The target is a GntR family transcriptional regulator from Gammaproteobacteria.

Target sequence: MNISEKTYQQLKAKIIANELKGAISENELCLELNVSRTPLREALFRLMTEGWIEPSKNKTKTIKPITFSEIRDIFQIRKDIEIMVLNLSWDNQVPQCYQAIKNKIEAGFEQQNTSLLLEADNELHEQLLSDCHNAIVTKTLSFIYDRLRMLRSDKMKSDSIIDSSEEHLKICDGIIARDIEQTREAIAQHVKNSYNRLFSSFQ

Starting antibody Fv, with the heavy chain (HC) and light chain (LC) each numbered sequentially: VH: EVQLVESGGGLVQPGGSLRLSCAASGYTESTFFNNWVRQAPGKGLEWMGWIDAEFRFAIYADSVKGRFTFSLDTSKSTAYLQMNSLRAEDTAVYYCARDYSGDPDDYWGQGTLVTVSS VL: DIQMTQSPSSLSASVGDRVTITCKASQNIYDELAWYQQKPGKAPKALIYSVDALQSGVPYRFSGSGSGTDFTLTISSLQPEDFATYYCQQYFDAFYTFGQGTKVEIK

Folding the sequences together gives this model.
């Protein structure tokens, strides 16, 4: 992985974790990441073309927040996207991979460790995307899932992952049982519950 | 094209109830928010809240929360505003407005007058 | 709640005048701002969304500018049909808010 790609991944992880926000100082980032301006600017340009960064009226680059209209747009299609991913991935799924994810969720509950629950959430979505065997699906939908992870870290209570993880167990159970209808129902309910939890946090 | 028509306004006494309707025509199934906005005589616009088309989740402004309820019929063509425990300060023209995902235009009805007076 | 404050509350102008209305948000709302026109006895009509994007059928004499907290609606050459009340509105969060309105009257 070249230095520009590594710099990009480091910056993106910081943005998603809400550790990097607001106006960008290139000098500060060069020092923090121990990189020169060229690979930093290449990484920032890529983040800008992907919609993570936008210029302000003064040409200053800023981290793009998740707006209410973006949340609306994502949830408009989220159920249909998740069902499409289920259908495309179904025949390629290896149940043992989903058993491993389920085990991590159960360990996260037993240990009261929300970091494990967040890891399992990420792994479930990545496994489903990978099992689609479709690079366009993976590339396109990874952006949406990254925005949803940023939304969780920015706008939601830290314990929202607990309810989501219980719903993920039901999704894993359907996959392990090879019951597509059970899995589809679990996904639909998870999307509805996620919507309700998110918008309840605005009240 | 897309048209919204409000109905059900009229004169009602304080403490009373009234149900407004907002019927849409020229409209295809799509994701939208149905907003309710009111305007007291001689005053500005007051946003009251919205209900989303997909999950029927509603958000209410503090001024109406607990007294007013939004709903949509099964087809999503008609929105309803149930108003309870009406007060004189609820006297206003009531508009519905829809913003459809993927359409930069929003659409407004012509409004219906609610008068709350003893 | 995000408060939207318009200035001025009213103004008098003549046909052909350049009219400027400002709107200030109580916090950064980025580009999530719309402008509405309302004529007496009529429903509001959307003019502009995303700060500077004209709605369909809106004359080019209307323009919007600004970002963050400070926004401007400009009418470059006022026409008789433009005497109305104008509202800004934020849609950055789930609780939408309007400015108090600016009435544009005949001088």
């Amino acid at each position: 992985m070249n230095i520009s790609e590594k710099t990009y991944q480091q910056l993106k992880a910081k943005i998603i974790a809400n550790e990097l926000k607001g106006a960008i100082s290139e000098n500060e980032l060069c020092l923090e990441l121990n990189v020169s301006r060229t690979p930093l600017r290449e990484a920032l340009f890529r983040l800008m073309t992907e919609g993570w960064i936008e210029p302000s009226k003064n040409k200053t680059k800023t981290i793009k927040p998740i707006t209410f209209s973006e949340i609306r747009d994502i949830f408009q299609i989220r159920k249909d996207i998740e069902i499409m991913v289920l259908n495309l991935s179904w025949d390629n799924q290896v149940p043992q991979c989903y058993q491993a994810i389920k085990n991590k969720i159960e360990a996260g509950f037993e240990q009261q460790n929300t970091s494990l629950l967040l890891e399992a959430d990420n792994e479930l979505h990545e496994q489903l995307l990978s099992d689609c065997h479709n690079a366009i699906v993976t590339k396109t939908l990874s952006f949406i899932y990254d925005r949803l992870r940023m939304l969780r870290s920015d706008k939601m209570k830290s314990d929202s992952i607990i309810d989501s993880s219980e719903e993920h167990l039901k999704i894993c159970d359907g996959i392990i049982a090879r019951d597509i209808e059970q899995t589809r129902e679990a996904i639909a309910q998870h999307v509805k519950n996620s919507y309700n939890r998110l918008f309840s946090s605005f009240q | 094209e897309v048209q919204l028509v409000e109905s059900g306004g009229g004169l009602v006494q304080p403490g009373g109830s009234l149900r407004l309707s907002c019927a849409a025509s020229g409209y295809t199934e799509s994701t939208f928010f149905n907003n309710w906005v009111r305007q007291a005589p001689g005053k500005g616009l007051e946003w009251m809240g919205w209900i989303d088309a997909e999950f029927r989740f509603a958000i209410y402004a503090d001024s109406v929360k607990g007294r007013f309820t939004f709903s949509l019929d099964t087809s999503k063509s008609t929105a309803y505003l149930q108003m309870n425990s009406l007060r004189a300060e609820d006297t206003a023209v009531y508009y519905c407005a829809r913003d459809y995902s993927g359409d930069p235009d929003d659409y407004w009805g012509q409004g219906t007058l609610v008068t709350v007076s003893s | 709640d995000i408060q939207m404050t318009q200035s001025p509350s009213s103004l008098s102008a003549s046909v052909g005048d350049r009219v400027t209305i400002t709107c200030k948000a109580s916090q950064n709302i980025y580009d999530e701002l719309a402008w509405y026109q309302q004529k007496p006895g009529k429903a509001p009509k959307a003019l502009i969304y995303s700060v500077d994007a004209l709605q369909s059928g809106v004359p080019y004499r209307f323009s919007g500018s600004g970002s963050g907290t400070d926004f401007t609606l400009t009418i470059s050459s006022l026409q008789p049909e433009d005497f109305a009340t104008y509202y800004c509105q934020q849609y950055f969060d789930a609780f939408y808010t309007f400015g108090q309105g600016t009435k544009v009257e005949i001088k």

All structures and binding effects described here are computed, not measured.

Step 1 is LC Ala94→Pro, in CDR-L3, and predicted affinity increases. Alanine lies against target Phe68 and Phe202; proline keeps both and also reaches Phe199. Its nonpolar ring probably fills this aromatic patch better and may steady the loop. LC Phe92 loses its hold on target Thr67 and the Phe68 backbone, while HC Phe55 and Phe57 gain contacts. Pro94 joins the baseline.

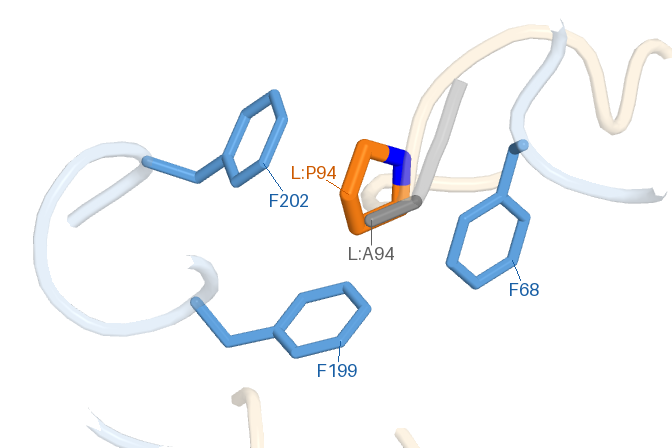
LC Ala94→Pro beside target Phe68, Phe199 and Phe202, with the old side chain gray, the new one orange and target residues blue. Throughout, dashed lines are the polar contacts of just the one model drawn; only those that persist from model to model count as bonds in the text.

Step 2, HC Phe33→Arg in CDR-H1, makes the modelled interaction much weaker. Like the phenylalanine, arginine touches target Phe68 and Arg72, but it brings a positive charge close to Arg72, and the salt bridge from HC Asp99 to that residue disappears. Charge repulsion is a likely cause. Phe33 stays.

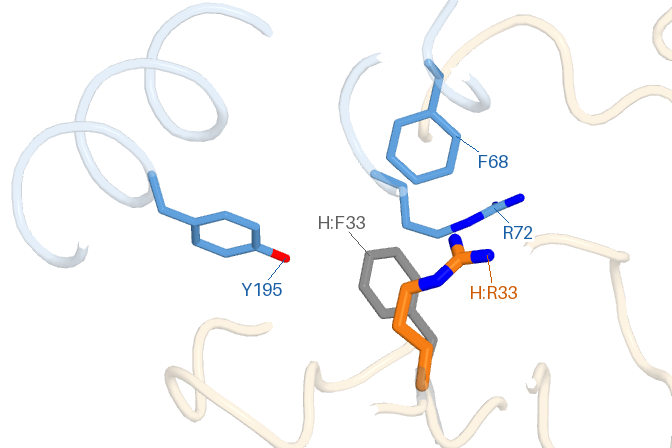
HC Phe33→Arg with target Phe68, Arg72 and Tyr195.

Step 3 tries LC Tyr96→Phe in CDR-L3, and predicted affinity is about the same. The ring still meets target Phe68, but the hydrogen bond to Arg72 goes with the hydroxyl. That bond appears dispensable, though LC Phe92 regaining its target contacts may offset the loss. The baseline keeps tyrosine.

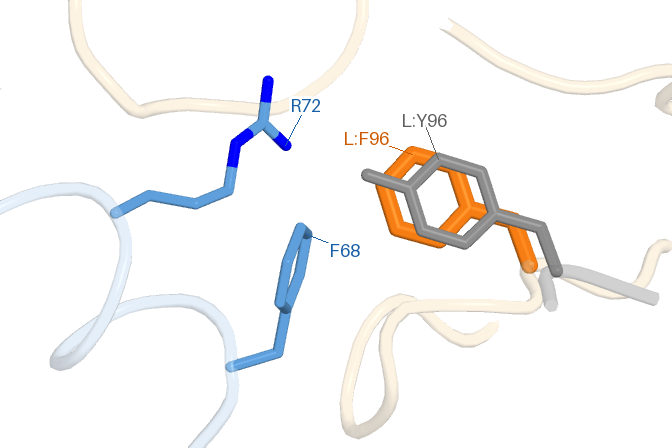
LC Tyr96→Phe with target Phe68 and Arg72.

With LC Pro94→Ser in step 4, predicted affinity decreases sharply. Proline sits among target Phe68, Phe199 and Phe202, whereas the serine variant yields no reliable bound structure, so its contacts cannot be read. Since alanine also fits here, the trouble may be a polar hydroxyl in a hydrophobic patch as well as the lost ring. Proline is retained.

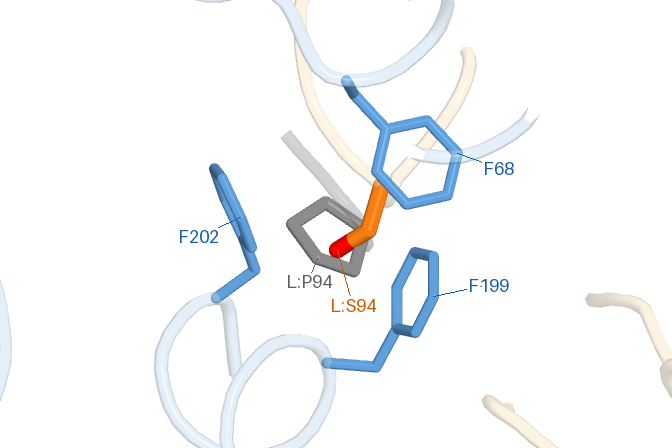
LC Pro94→Ser with target Phe68, Phe199 and Phe202.

Step 5 reverses a charge in CDR-L1 with LC Glu32→Arg, and the modelled interaction gets weaker. Both side chains touch target Thr67 and hydrogen-bond to Ser69, so the local contacts do not explain the decline. Glutamate remains.

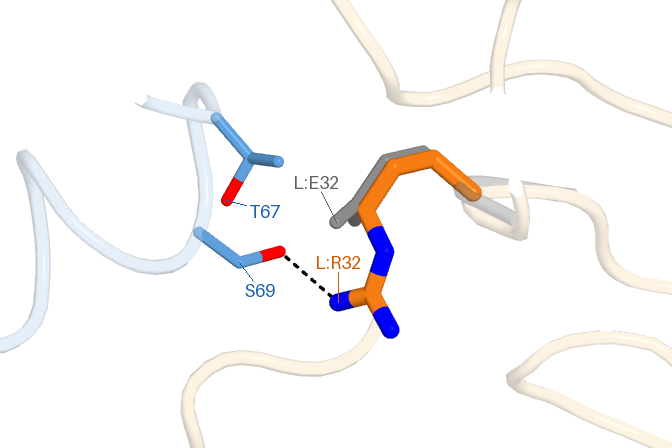
LC Glu32→Arg with target Thr67 and Ser69.

In step 6, LC Phe95→Leu in CDR-L3 leaves predicted affinity essentially unchanged. Phenylalanine rests against target Phe202 and Gln203, which leucine only grazes, and a backbone hydrogen bond to Gln203 passes from HC Ala58 to HC Tyr60. Close packing at this edge seems to matter little. The mutation is not kept.

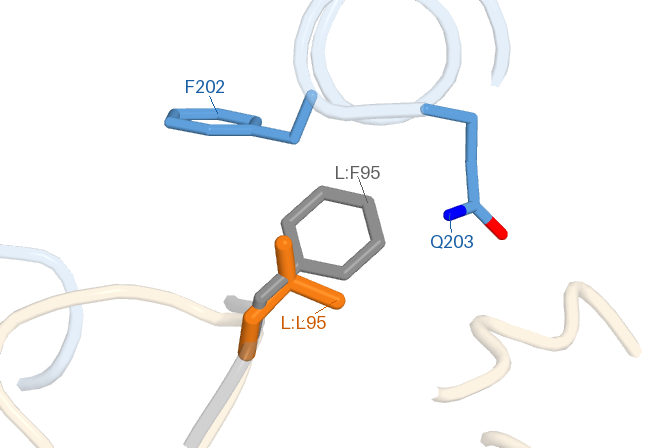
LC Phe95→Leu with target Phe202 and Gln203.

Step 7 is LC Tyr30→Ile, in CDR-L1, and the modelled interaction holds steady. Either residue leans on Pro65 in a target loop, suggesting that an aliphatic surface serves as well as an aromatic one. The baseline retains Tyr30.

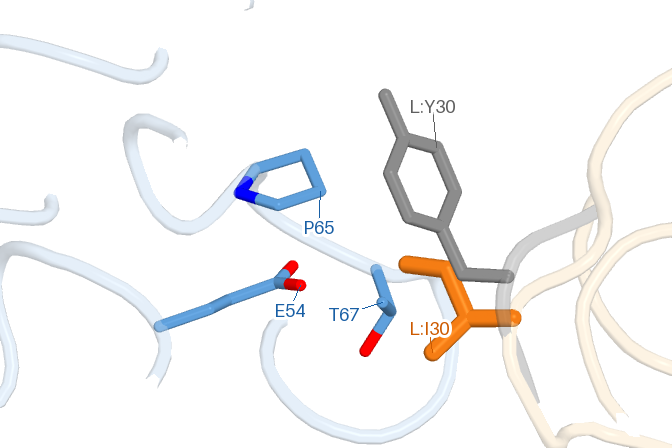
LC Tyr30→Ile with target Glu54, Pro65 and Thr67.

HC Asp52→Val, in CDR-H2, is step 8, and predicted affinity hardly moves. Aspartate touches and hydrogen-bonds to target Tyr195. Valine gives this up and contacts Phe199, which HC Phe33 now also reaches and HC Trp50 leaves. New hydrophobic contact plausibly compensates for the lost bond. Asp52 stays.

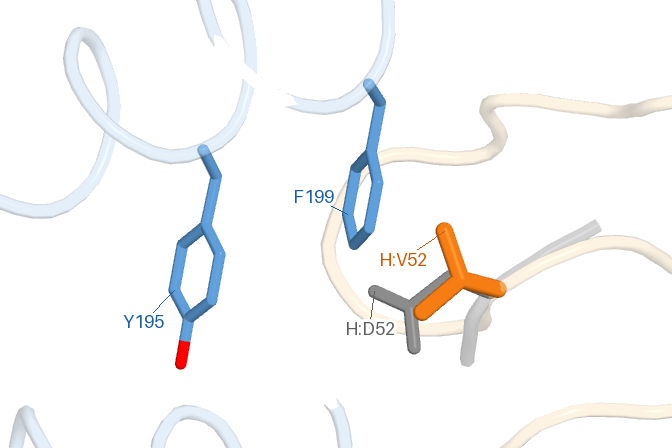
HC Asp52→Val with target Tyr195 and Phe199.

Step 9 makes HC Phe55→Tyr in CDR-H2, and the modelled interaction gets stronger. Phenylalanine lies against target Phe75, Val191, Lys192 and Tyr195. Tyrosine keeps all but Val191 and adds a hydrogen bond to the backbone of Phe75. The hydroxyl probably anchors an already well-seated ring, outweighing the contacts that HC Ile59 and LC Pro94 lose with target Phe199. Tyr55 enters the baseline.

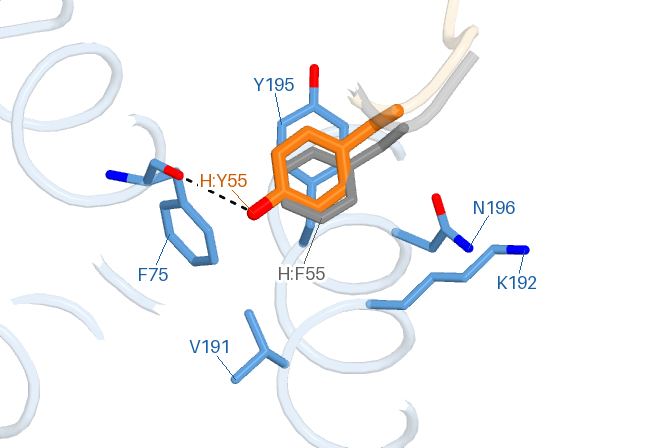
HC Phe55→Tyr with target Phe75, Val191, Lys192, Tyr195 and Asn196.

Step 10 changes the same position, HC Tyr55→Thr, and predicted affinity decreases greatly. Threonine touches only target Tyr195, losing the backbone hydrogen bond and the packing with Phe75 and Lys192. It has a hydroxyl too, but is evidently too short to span these helical residues as either aromatic ring does. Tyrosine is kept.

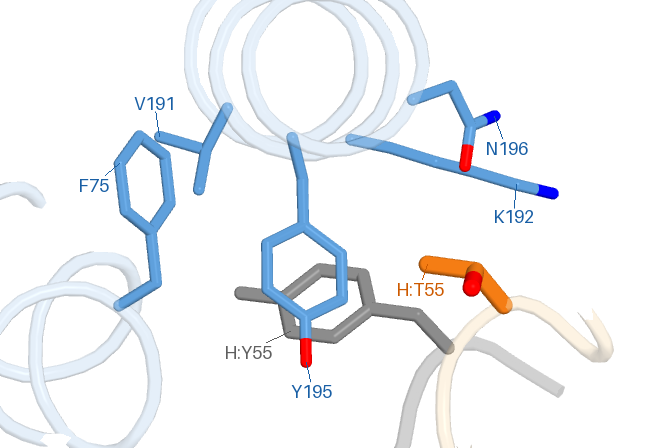
HC Tyr55→Thr with target Phe75, Val191, Lys192, Tyr195 and Asn196.

For step 11, HC Asp103→Pro in CDR-H3, the modelled interaction gets weaker. Aspartate has no consistent target contact, and proline merely brushes target Arg72, so contacts offer little explanation. Proline may distort the loop, or a negative charge near Arg72 may help from a distance. The baseline is unchanged.

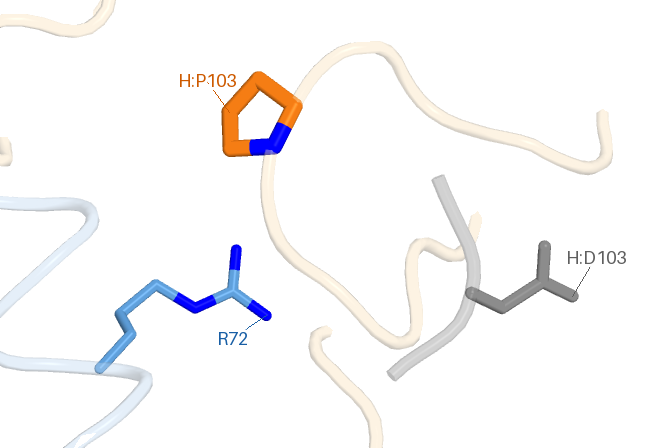
HC Asp103→Pro with target Arg72, the old binder overlaid on the new pose.

Step 12 brings HC Trp50→Arg in CDR-H2, with a large decrease in predicted affinity. Tryptophan bridges target Phe68 and Phe199; arginine retains only Phe68, and LC Tyr96 loses its hydrogen bond to target Arg72. A flexible, charged side chain is probably a poor substitute for a broad ring on this hydrophobic surface. Trp50 remains.

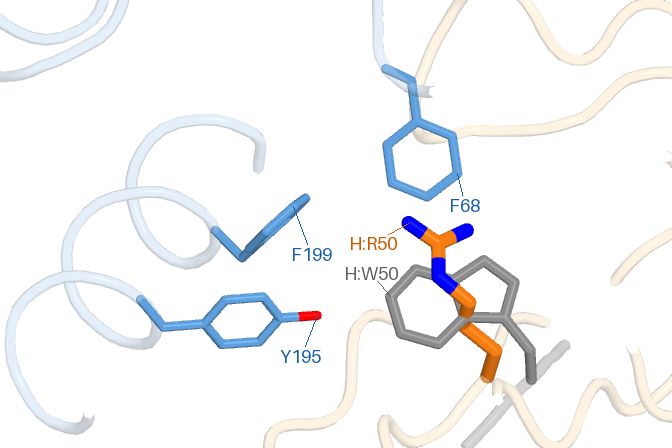
HC Trp50→Arg with target Phe68, Tyr195 and Phe199.

In step 13, HC Phe57→Thr in CDR-H2, predicted affinity decreases. Phenylalanine runs along a target helix over Tyr195, Phe199 and Ser200. Threonine keeps Tyr195 and hydrogen-bonds to Asn196, but that bond apparently does not repay the lost ring coverage. The mutation is dropped.

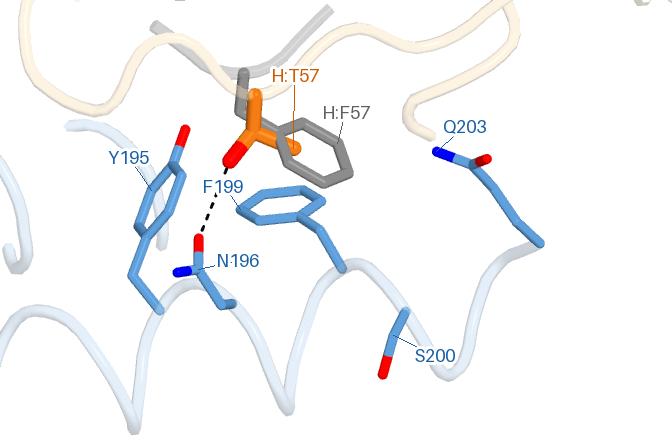
HC Phe57→Thr with target Tyr195, Asn196, Phe199, Ser200 and Gln203.

Step 14 is HC Ser101→Leu, in CDR-H3, and the modelled interaction gets weaker. Serine only skims target Gln76, and leucine only skims Arg72, while HC Phe57 loses target Ser200. These small shifts give no clear cause, though the added hydrophobic bulk finds nothing to settle against. Serine stays.

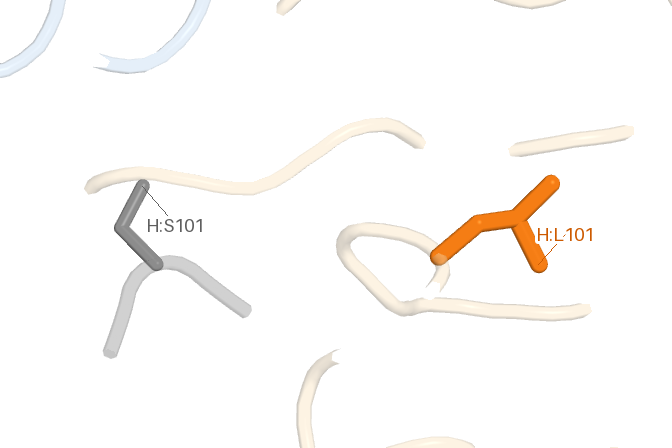
HC Ser101→Leu, the old binder overlaid on the new pose, with no target residue near enough to draw.

LC Phe92→Met in CDR-L3, step 15, has no appreciable effect on predicted affinity. Both residues contact target Thr67, and the methionine variant also forms a backbone-to-backbone hydrogen bond with Phe68. That bond comes and goes with phenylalanine too, so it is unlikely to be specific to methionine. Phe92 is retained.

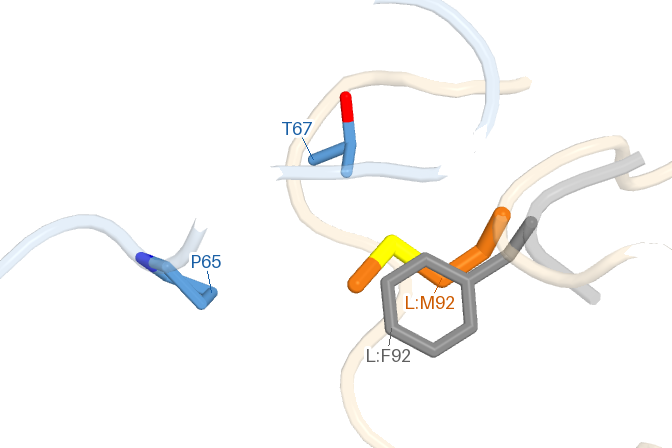
LC Phe92→Met with target Pro65 and Thr67.

Step 16 tests HC Asp52→Gly, and the modelled interaction gets far weaker. The hydrogen bond to target Tyr195 is lost and only a faint contact remains, while HC Tyr55 loses both its packing and its hydrogen bond with target Phe75. Valine was tolerated without the Tyr195 bond, so the likelier problem is an empty space or a looser CDR-H2 that no longer positions Tyr55. Aspartate is kept.

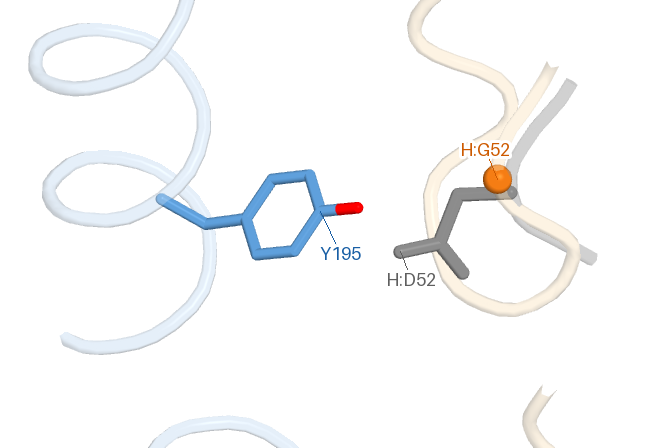
HC Asp52→Gly with target Tyr195.

With LC Tyr96→Trp in step 17, predicted affinity decreases. Tryptophan still contacts target Phe68 but lacks the hydrogen bond to Arg72. Phenylalanine lost the same bond without an evident cost, which suggests that the larger ring fits less well. Tyr96 stays.

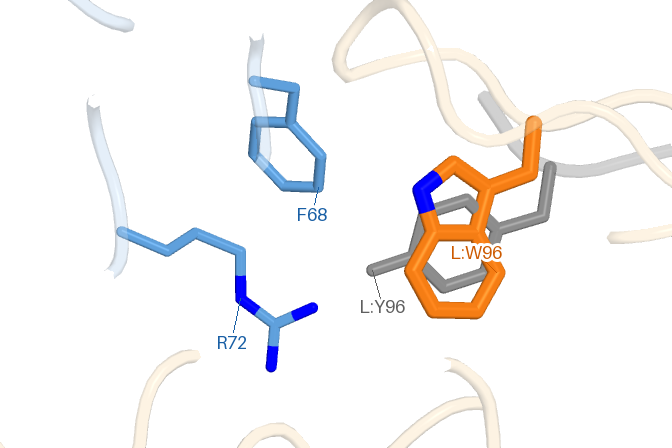
LC Tyr96→Trp with target Phe68 and Arg72.

The best design is the baseline from step 9, carrying LC Ala94→Pro and HC Phe55→Tyr. Its modelled interaction is much stronger than that of the starting antibody, and its interface is predicted with confidence.

Final sequence: VH: EVQLVESGGGLVQPGGSLRLSCAASGYTESTFFNNWVRQAPGKGLEWMGWIDAEYRFAIYADSVKGRFTFSLDTSKSTAYLQMNSLRAEDTAVYYCARDYSGDPDDYWGQGTLVTVSS VL: DIQMTQSPSSLSASVGDRVTITCKASQNIYDELAWYQQKPGKAPKALIYSVDALQSGVPYRFSGSGSGTDFTLTISSLQPEDFATYYCQQYFDPFYTFGQGTKVEIK

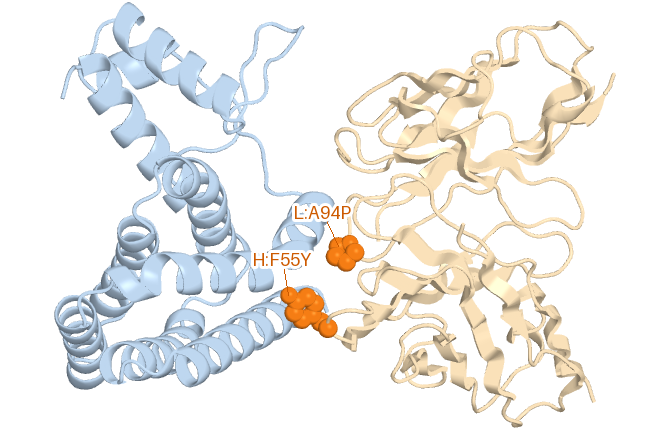
The final complex, with the target pale blue, the binder pale orange and the side chains that differ from the start as orange spheres.

The predictions favor a binder that covers the target's helical aromatic residues, Phe68, Phe75, Tyr195, Phe199 and Phe202, with well-fitted rings. That means tryptophan at HC 50 across Phe68 and Phe199, phenylalanine at HC 57 along Tyr195 and Phe199, and proline at LC 94 against Phe68 and Phe202. HC 55 does best with tyrosine, which combines packing with a hydrogen bond to the Phe75 backbone. HC 52 needs a side chain, either aspartate or valine, and LC 96 suits tyrosine or phenylalanine. Target Arg72 is met by HC Phe33 and a salt bridge from HC Asp99. The edges are more forgiving: LC 30, 92 and 95 each accept another hydrophobic residue with no predicted gain.

The models disfavor arginine at HC 33, beside target Arg72, and also at HC 50 and LC 32. They likewise disfavor small polar residues at LC 94, HC 55 and HC 57, glycine at HC 52 and tryptophan at LC 96. Even with little direct target contact, leucine at HC 101 and proline at HC 103 are predicted to weaken binding.